# Reading nanobody substitutions against a HicB antitoxin

The target was a HicB family antitoxin from a type II toxin-antitoxin system, possibly a single domain of the full protein. Its site spanned strands, neighboring loops and a helical surface, offering backbone hydrogen-bonding groups, charged side chains and nonpolar patches.

Target sequence: MKKIAVLIERDSDGNLVASTPELPGCYTQAKTMDELIVRMEEAIKLYLETVDEEFKKNLHKNFVGIQFLEVPMG

Starting binder, a 124-residue nanobody: QVQLVESGGGLVQAGGSLRLSCAASERISDFASMGWFRQAPGKEREFVAAINTRDGRTDYADSVKGRFTISRDNNKNTISLQMNSLKPEDTAVYYCAASYSYLRRLFVPIVDHWGQGTQVTVSS

In silico complex, binder last:
Amino acid sequence: MKKIAVLIERDSDGNLVASTPELPGCYTQAKTMDELIVRMEEAIKLYLETVDEEFKKNLHKNFVGIQFLEVPMG
Amino acid sequence: QVQLVESGGGLVQAGGSLRLSCAASERISDFASMGWFRQAPGKEREFVAAINTRDGRTDYADSVKGRFTISRDNNKNTISLQMNSLKPEDTAVYYCAASYSYLRRLFVPIVDHWGQGTQVTVSS
């Protein structure tokens, strides 16, 4: 089992939108977090079924993490 | 329940045009993608066209490129398929499809909801 970081944003219609830095072009959306996670797990599984073993071997080699920084914004 | 209702099918002579519409019971922006599939008698349902509801990017099956155009109308909660230069091999039941996911690398997307279909018949 490997962990894949998922970025979650809210759009102007109130949908939660999930994407991931390591799987370009893999997106899903839902009205609730519980639905979002289920849908994103399905989408990630299907994406990984379409990529070759070299891609899977290289997961997590270039992605380091996400850092929150405090910045003055007004 | 999400409902997708197709309209605009019919009988048309080869070389003619038809415009299909699909009305959604929810906002079309609540889906990540919407599109059209078709199924001819005795064949598997096949992809025709899709639109990404976030950025408007479109995808088409090779057999319809240059002849069919998918579009959306957010005010009416509809997507449309303009079908020009129709051929007898375009004869099929056309289904509206909606998905909460978009997988750019796949030609067979996850489909969460299907419409009931509308018949298109192209006579020679």
């Amino acid at each position: 089992m490997k962990k894949i970081a998922v970025l979650i944003e809210r759009d102007s219609d109130g949908n939660l939108v999930a994407s991931t830095p390591e799987l370009p072009g893999c997106y899903t959306q839902a009205k609730t977090m519980d639905e979002l996670i289920v849908r994103m797990e399905e989408a990630i599984k299907l994406y990984l079924e379409t990529v070759d073993e070299e891609f899977k071997k290289n997961l997590h080699k270039n992605f380091v993490g996400i850092q929150f920084l405090e910045v003055p914004m007004g | 329940q999400v409902q997708l209702v197709e309209s605009g099918g019919g009988l048309v002579q080869a070389g003619g045009s038809l415009r299909l519409s699909c009305a959604a019971s929810e906002r079309i922006s609540d889906f990540a993608s919407m599109g059209w599939f078709r199924q001819a008698p005795g064949k598997e349902r096949e992809f025709v066209a899709a639109i990404n509801t976030r950025d408007g990017r479109t995808d088409y099956a090779d057999s319809v490129k240059g002849r069919f155009t998918i579009s959306r109308d957010n005010n009416k909660n509809t997507i449309s398929l303009q079908m020009n230069s129709l051929k007898p091999e375009d004869t099929a039941v056309y289904y509206c499809a909606a998905s909460y996911s978009y997988l750019r690398r796949l030609f067979v997307p996850i489909v969460d909801h299907w419409g009931q279909g509308t018949q298109v018949t192209v006579s020679s």

All structures here were modeled, so read every effect on binding as a prediction, not a measurement. Residues are numbered sequentially along each chain, without an antibody numbering scheme. Each variant made one substitution in the binder and was compared with the parent, meaning the best design up to that point.

## 1. R54I in CDR2

The binder's R54 formed a salt bridge with target D11 and lay against target V17. The short version for R54I: likely no change in predicted binding.

I54 rested on target Y27 instead, and binder A32 lost contact with target Q29. The new nonpolar contact may have offset the missing salt bridge. The parent was kept.

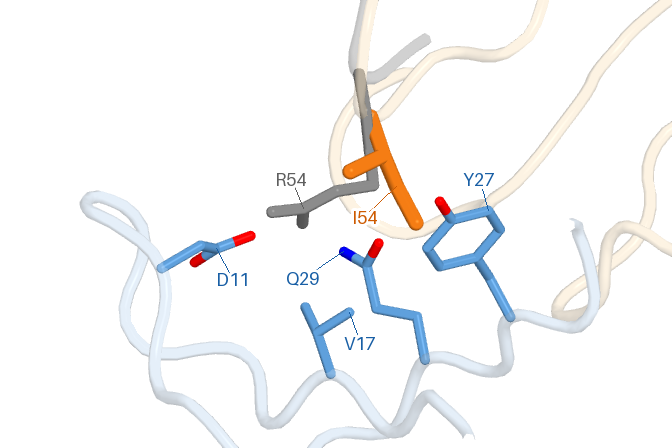
R54I near target D11, V17, Y27 and Q29, with the old side chain in gray, the new one in orange and target residues in blue. Here and below, any dashes link polar atoms that lie close in one sampled model; only those that persist from model to model count as bonds in the text.

## 2. R27Y in CDR1

The binder's R27 leaned against target D13 and paired with its charge. Swapped into the parent, R27Y did not appreciably alter predicted binding.

The tyrosine made no lasting contact with the target, suggesting that the salt bridge had contributed little, as is common for charge pairs exposed to water. Arginine stayed.

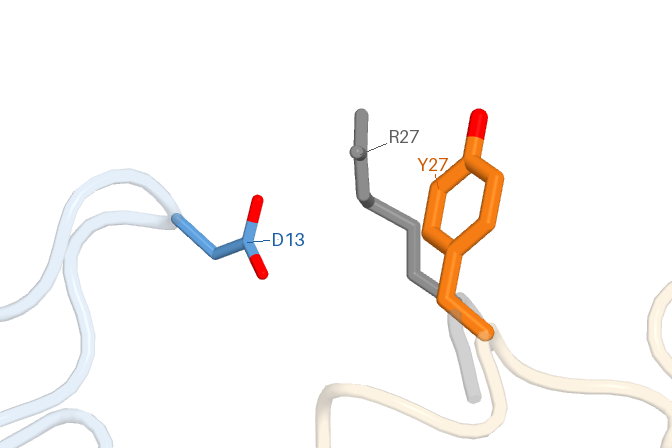
R27Y beside target D13.

## 3. Y100D in CDR3

The binder's Y100 hydrogen-bonded through its backbone to target T28 and Q29 and lay against target R39. For the binder carrying Y100D, predicted association was disfavored relative to the parent.

The variant could not be placed on the target with confidence. Although aspartate might in principle pair with R39, it lacks tyrosine's reach and broad surface, which may have supported this stretch of loop. The substitution was dropped.

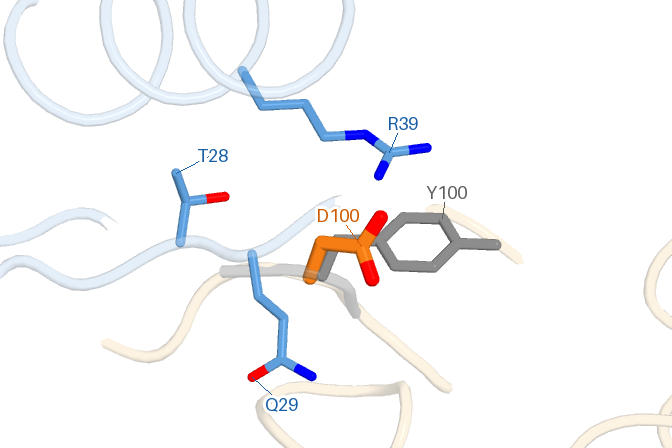
Y100D laid onto the parent's pose, with target T28, Q29 and R39.

## 4. S101N in CDR3

The binder's S101 sat against target T28 and hydrogen-bonded to it. With S101N, predicted affinity fell.

No reliable bound arrangement emerged. Asparagine can also form hydrogen bonds, but its bulkier amide may not have fitted where the small hydroxyl did. Serine was retained.

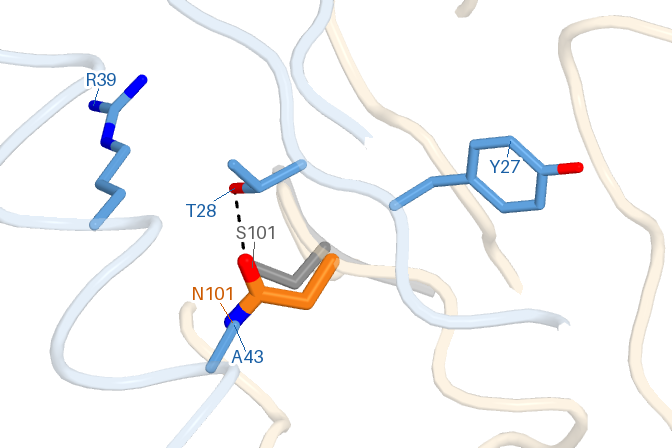
S101N among target Y27, T28, R39 and A43.

## 5. S29T in CDR1

The binder's S29 hydrogen-bonded to target D13 and made backbone hydrogen bonds with target N15 and Q29. For S29T, the prediction in brief was little or no change in binding.

T29 kept the bonds to D13 and Q29 but not to N15. Threonine preserves the hydroxyl, which probably explains the tolerance. The parent stood.

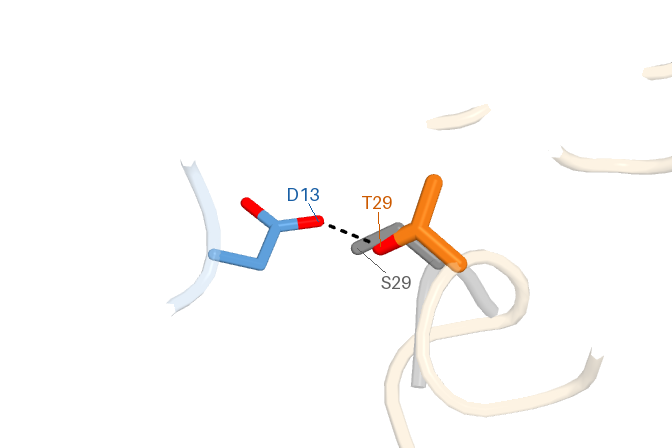
S29T beside target D13.

## 6. S101Q in CDR3

This variant replaced binder S101, the hydrogen-bonding partner of target T28, with glutamine. Introduced into the parent, S101Q impaired predicted binding.

The model gave no trustworthy pose. A longer, more flexible amide worked no better than asparagine, consistent with limited room at this position. It was not carried forward.

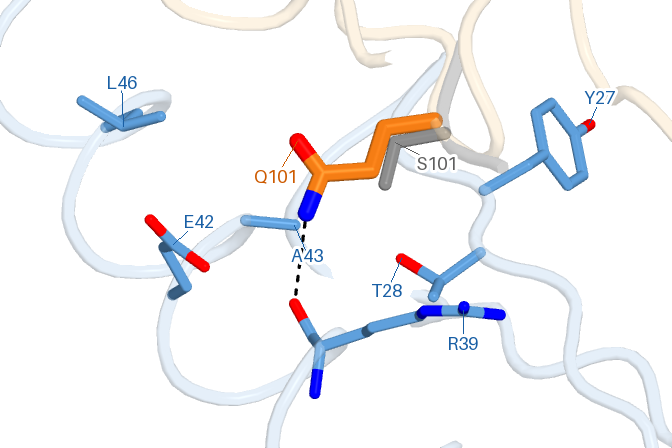
S101Q with target Y27, T28, R39, E42, A43 and L46.

## 7. S101F in CDR3

Here binder S101, nestled against target T28, gave way to an aromatic ring. Association of the S101F binder was predicted to be less favorable than the parent's.

Its placement was again uncertain. Polar and nonpolar replacements had now fared alike, and all were larger than serine, so crowding was the simplest inference, though loss of serine's particular hydrogen bond could also have mattered. Serine stayed.

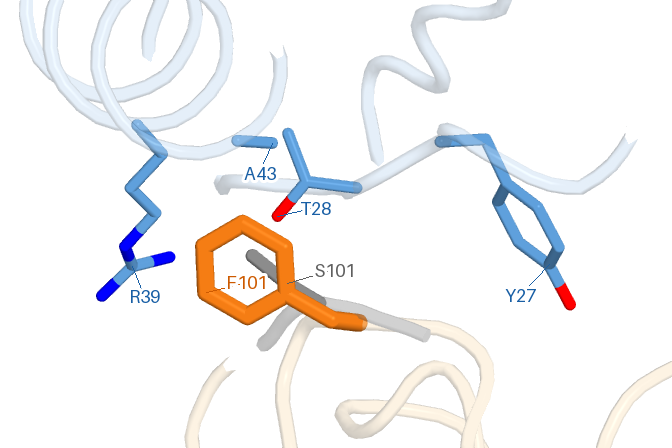
S101F near target Y27, T28, R39 and A43.

## 8. Y102I in CDR3

The binder's Y102 paired backbone to backbone with target Y27 and also rested against it. When the binder took on Y102I, its predicted affinity held steady.

I102 kept the backbone bond but lost the packing. Elsewhere, binder R54 lost its salt bridge to target D11, binder Y100 its bond to target T28, and binder L106 its contact with target T50. Isoleucine favors extended backbones and may have preserved the pairing that mattered most. The parent was unchanged.

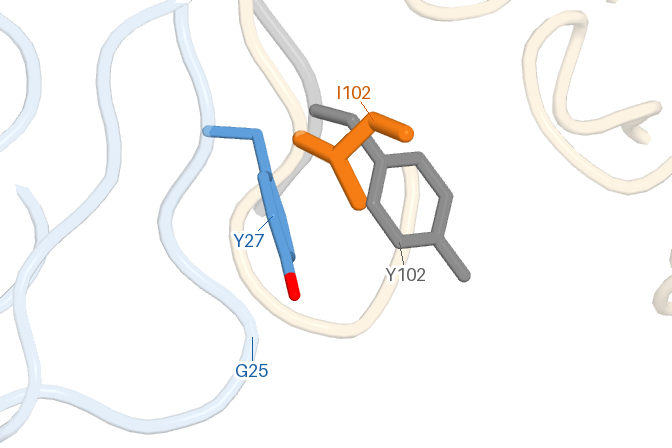
Y102I next to target G25 and Y27.

## 9. A32I in CDR1

The binder's small A32 touched target Q29. The short version for A32I: predicted binding was about the same.

I32 reached target Y27 as well as Q29, and binder R104 gained contact with target Y47. However, binder Y100, L106 and I110 lost their links to target T28, T50 and A43, respectively. Gains and losses may have canceled, and alanine was kept.

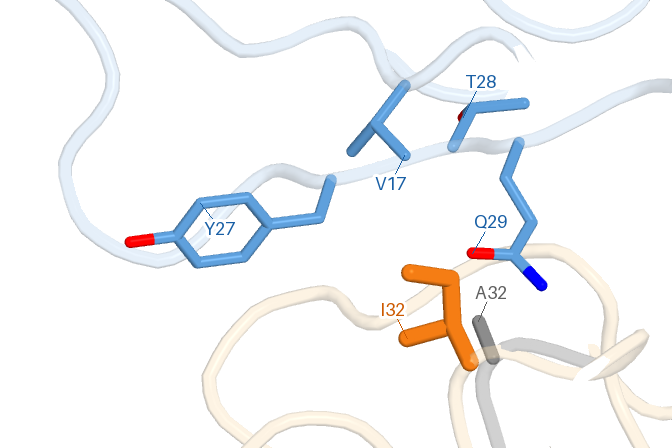
A32I with target V17, Y27, T28 and Q29.

## 10. Y102D in CDR3

This variant put an acid in place of binder Y102, the backbone partner of target Y27. Placed in the parent, Y102D weakened predicted binding.

No convincing complex was modeled. Unlike tyrosine and isoleucine, aspartate is charged and poorly suited to extended strands, and either property could have disturbed the pairing. It was discarded.

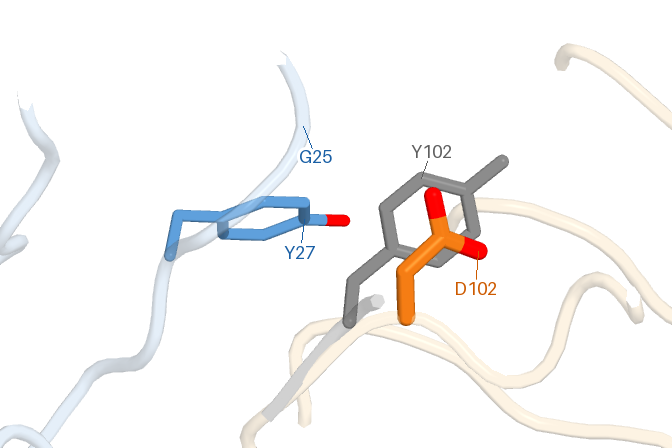
Y102D near target G25 and Y27.

## 11. F31I in CDR1

The binder's F31 only grazed target Q29. For the binder with F31I, the computed association was less favorable than for the parent.

The bound orientation became uncertain, which so marginal a contact does not explain. The ring may have supported the binder's own loop structure. Phenylalanine remained.

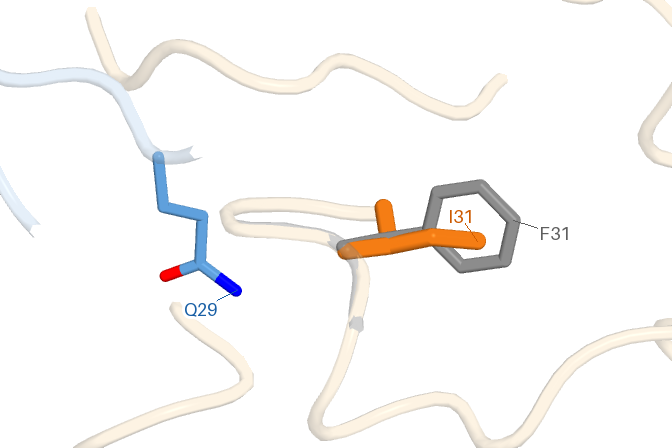
F31I near target Q29.

## 12. L103I in CDR3

The binder's L103 lay against A43 and Y47 on the target's helical surface. With L103I, predicted affinity rose sharply.

I103 kept those contacts and added target L46, which binder L106 now touched too. Leucine and isoleucine are the same size, so shape was the likely cause: branching nearer the backbone may have fitted this nonpolar patch better and steadied the extended loop. This variant became the parent.

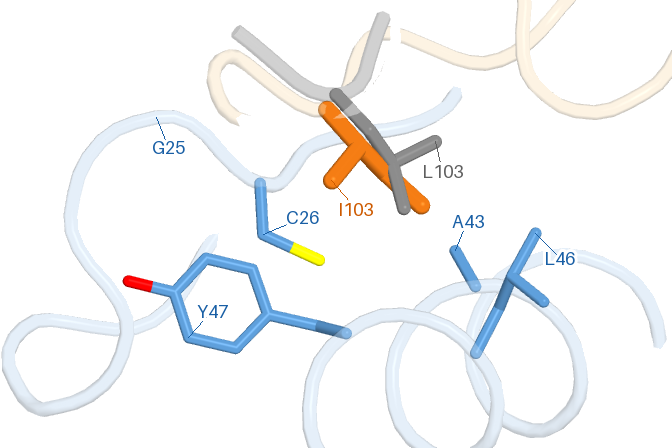
L103I among target G25, C26, A43, L46 and Y47.

## 13. D55L in CDR2

The binder's D55 had no persistent contact with the target. In brief, D55L was predicted to bind worse.

L55 made none either, but other contacts shifted. Binder R54 switched its salt bridge from target D11 to E9, and binder L106 lost target L46 and T50, while binder I103 and R104 gained target C26 and Y47, respectively. The aspartate may have helped shape CDR2 and so influenced how the whole binder sat. The L103I parent was kept.

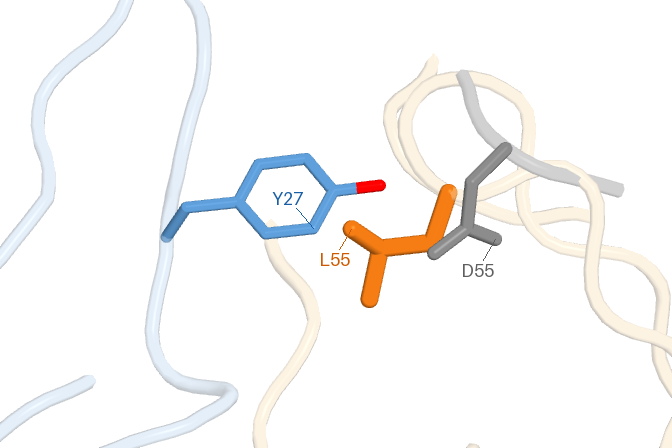
D55L with target Y27.

## 14. S33E in CDR1

The binder's S33 likewise made no steady contact with the target. Swapped into the parent, S33E boosted predicted binding.

E33 did not engage the target directly, and the only contact change was that binder R54 left target V17. The contacts do not explain the gain, although an effect on the binder's own loops is possible. The variant carrying both L103I and S33E became the parent.

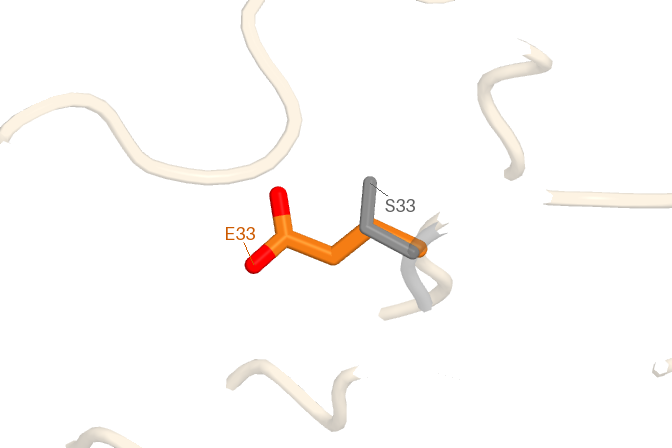
S33E, with no target residue close enough to be drawn.

## 15. Y100F in CDR3

The binder's Y100 still made backbone bonds to target T28 and Q29 and rested against target R39. For the binder carrying Y100F, which removed only the hydroxyl, predicted association was disfavored.

F100 preserved all these contacts, so they do not account for the decline. Together with Y100D, the result suggested that the whole phenol group mattered, perhaps through polar interactions with water or within the binder. Tyrosine stayed.

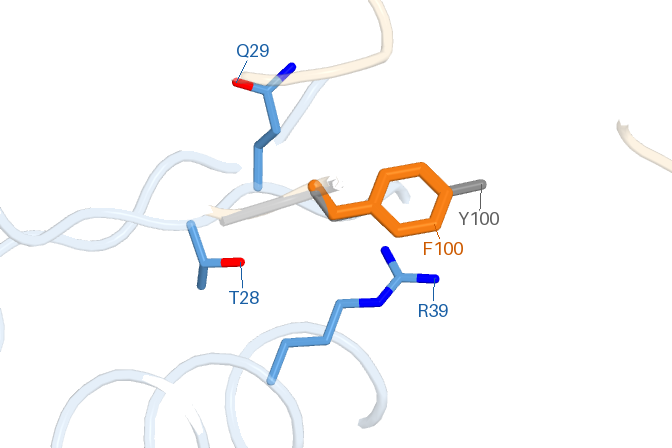
Y100F with target T28, Q29 and R39.

## 16. Y102R in CDR3

In this parent, binder Y102 lay against target G25 and Y27 and kept its backbone bond to Y27. With Y102R, predicted affinity fell steeply.

R102 retained both interactions with Y27 but lost G25. Binder R54 regained target V17 and lost a hydrogen bond to target Q29. Since isoleucine had been tolerated in the earlier parent and aspartate had not, a plausible inference is that this position disfavors charge of either sign. The parent was retained.

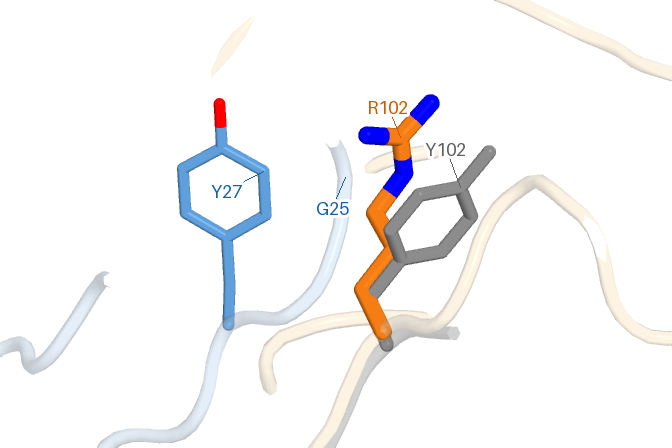
Y102R beside target G25 and Y27.

## The resulting design

The best design overall carried L103I and S33E. It was predicted to bind far better than the starting nanobody, with L103I providing the larger step, although its modeled interface was only moderately confident.

Final sequence: QVQLVESGGGLVQAGGSLRLSCAASERISDFAEMGWFRQAPGKEREFVAAINTRDGRTDYADSVKGRFTISRDNNKNTISLQMNSLKPEDTAVYYCAASYSYIRRLFVPIVDHWGQGTQVTVSS

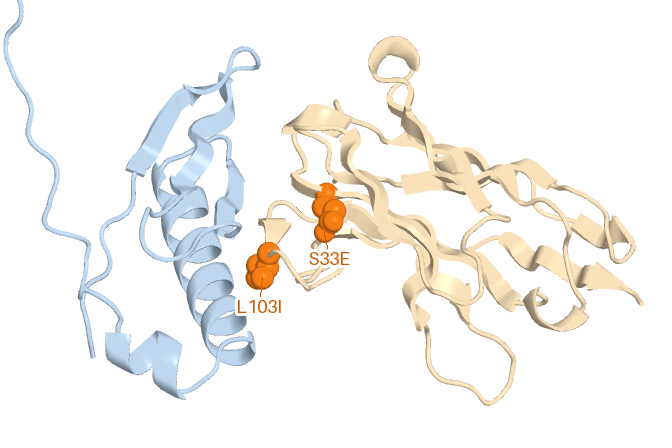
The final complex, with the target in pale blue, the binder in pale orange and the side chains that differ from the start as orange spheres.

## What this target wants from a binder

The predictions favored an extended CDR3, with binder positions 100, 102 and 104 pairing through their backbones with target Q29, Y27 and G25. Along that stretch, they preferred tyrosine at 100, a small serine at 101 against target T28, and an uncharged, hydrophobic residue at 102. Isoleucine at 103, together with binder L106 and I110, covered the target's helical patch around A43, L46, Y47 and T50.

Binder CDR1 and CDR2 added mostly polar contacts, including binder D30 with target N15 and K31. Binder positions 27, 29, 32 and 54 each tolerated the substitution tried, without a predicted gain. Residues with little or no target contact also mattered, with the models favoring F31, E33 and D55 in the binder.

The predictions argued against enlarging binder position 101, placing a charge at 102, replacing tyrosine at 100 even with phenylalanine, or assuming that a residue is free to change because it does not touch the target.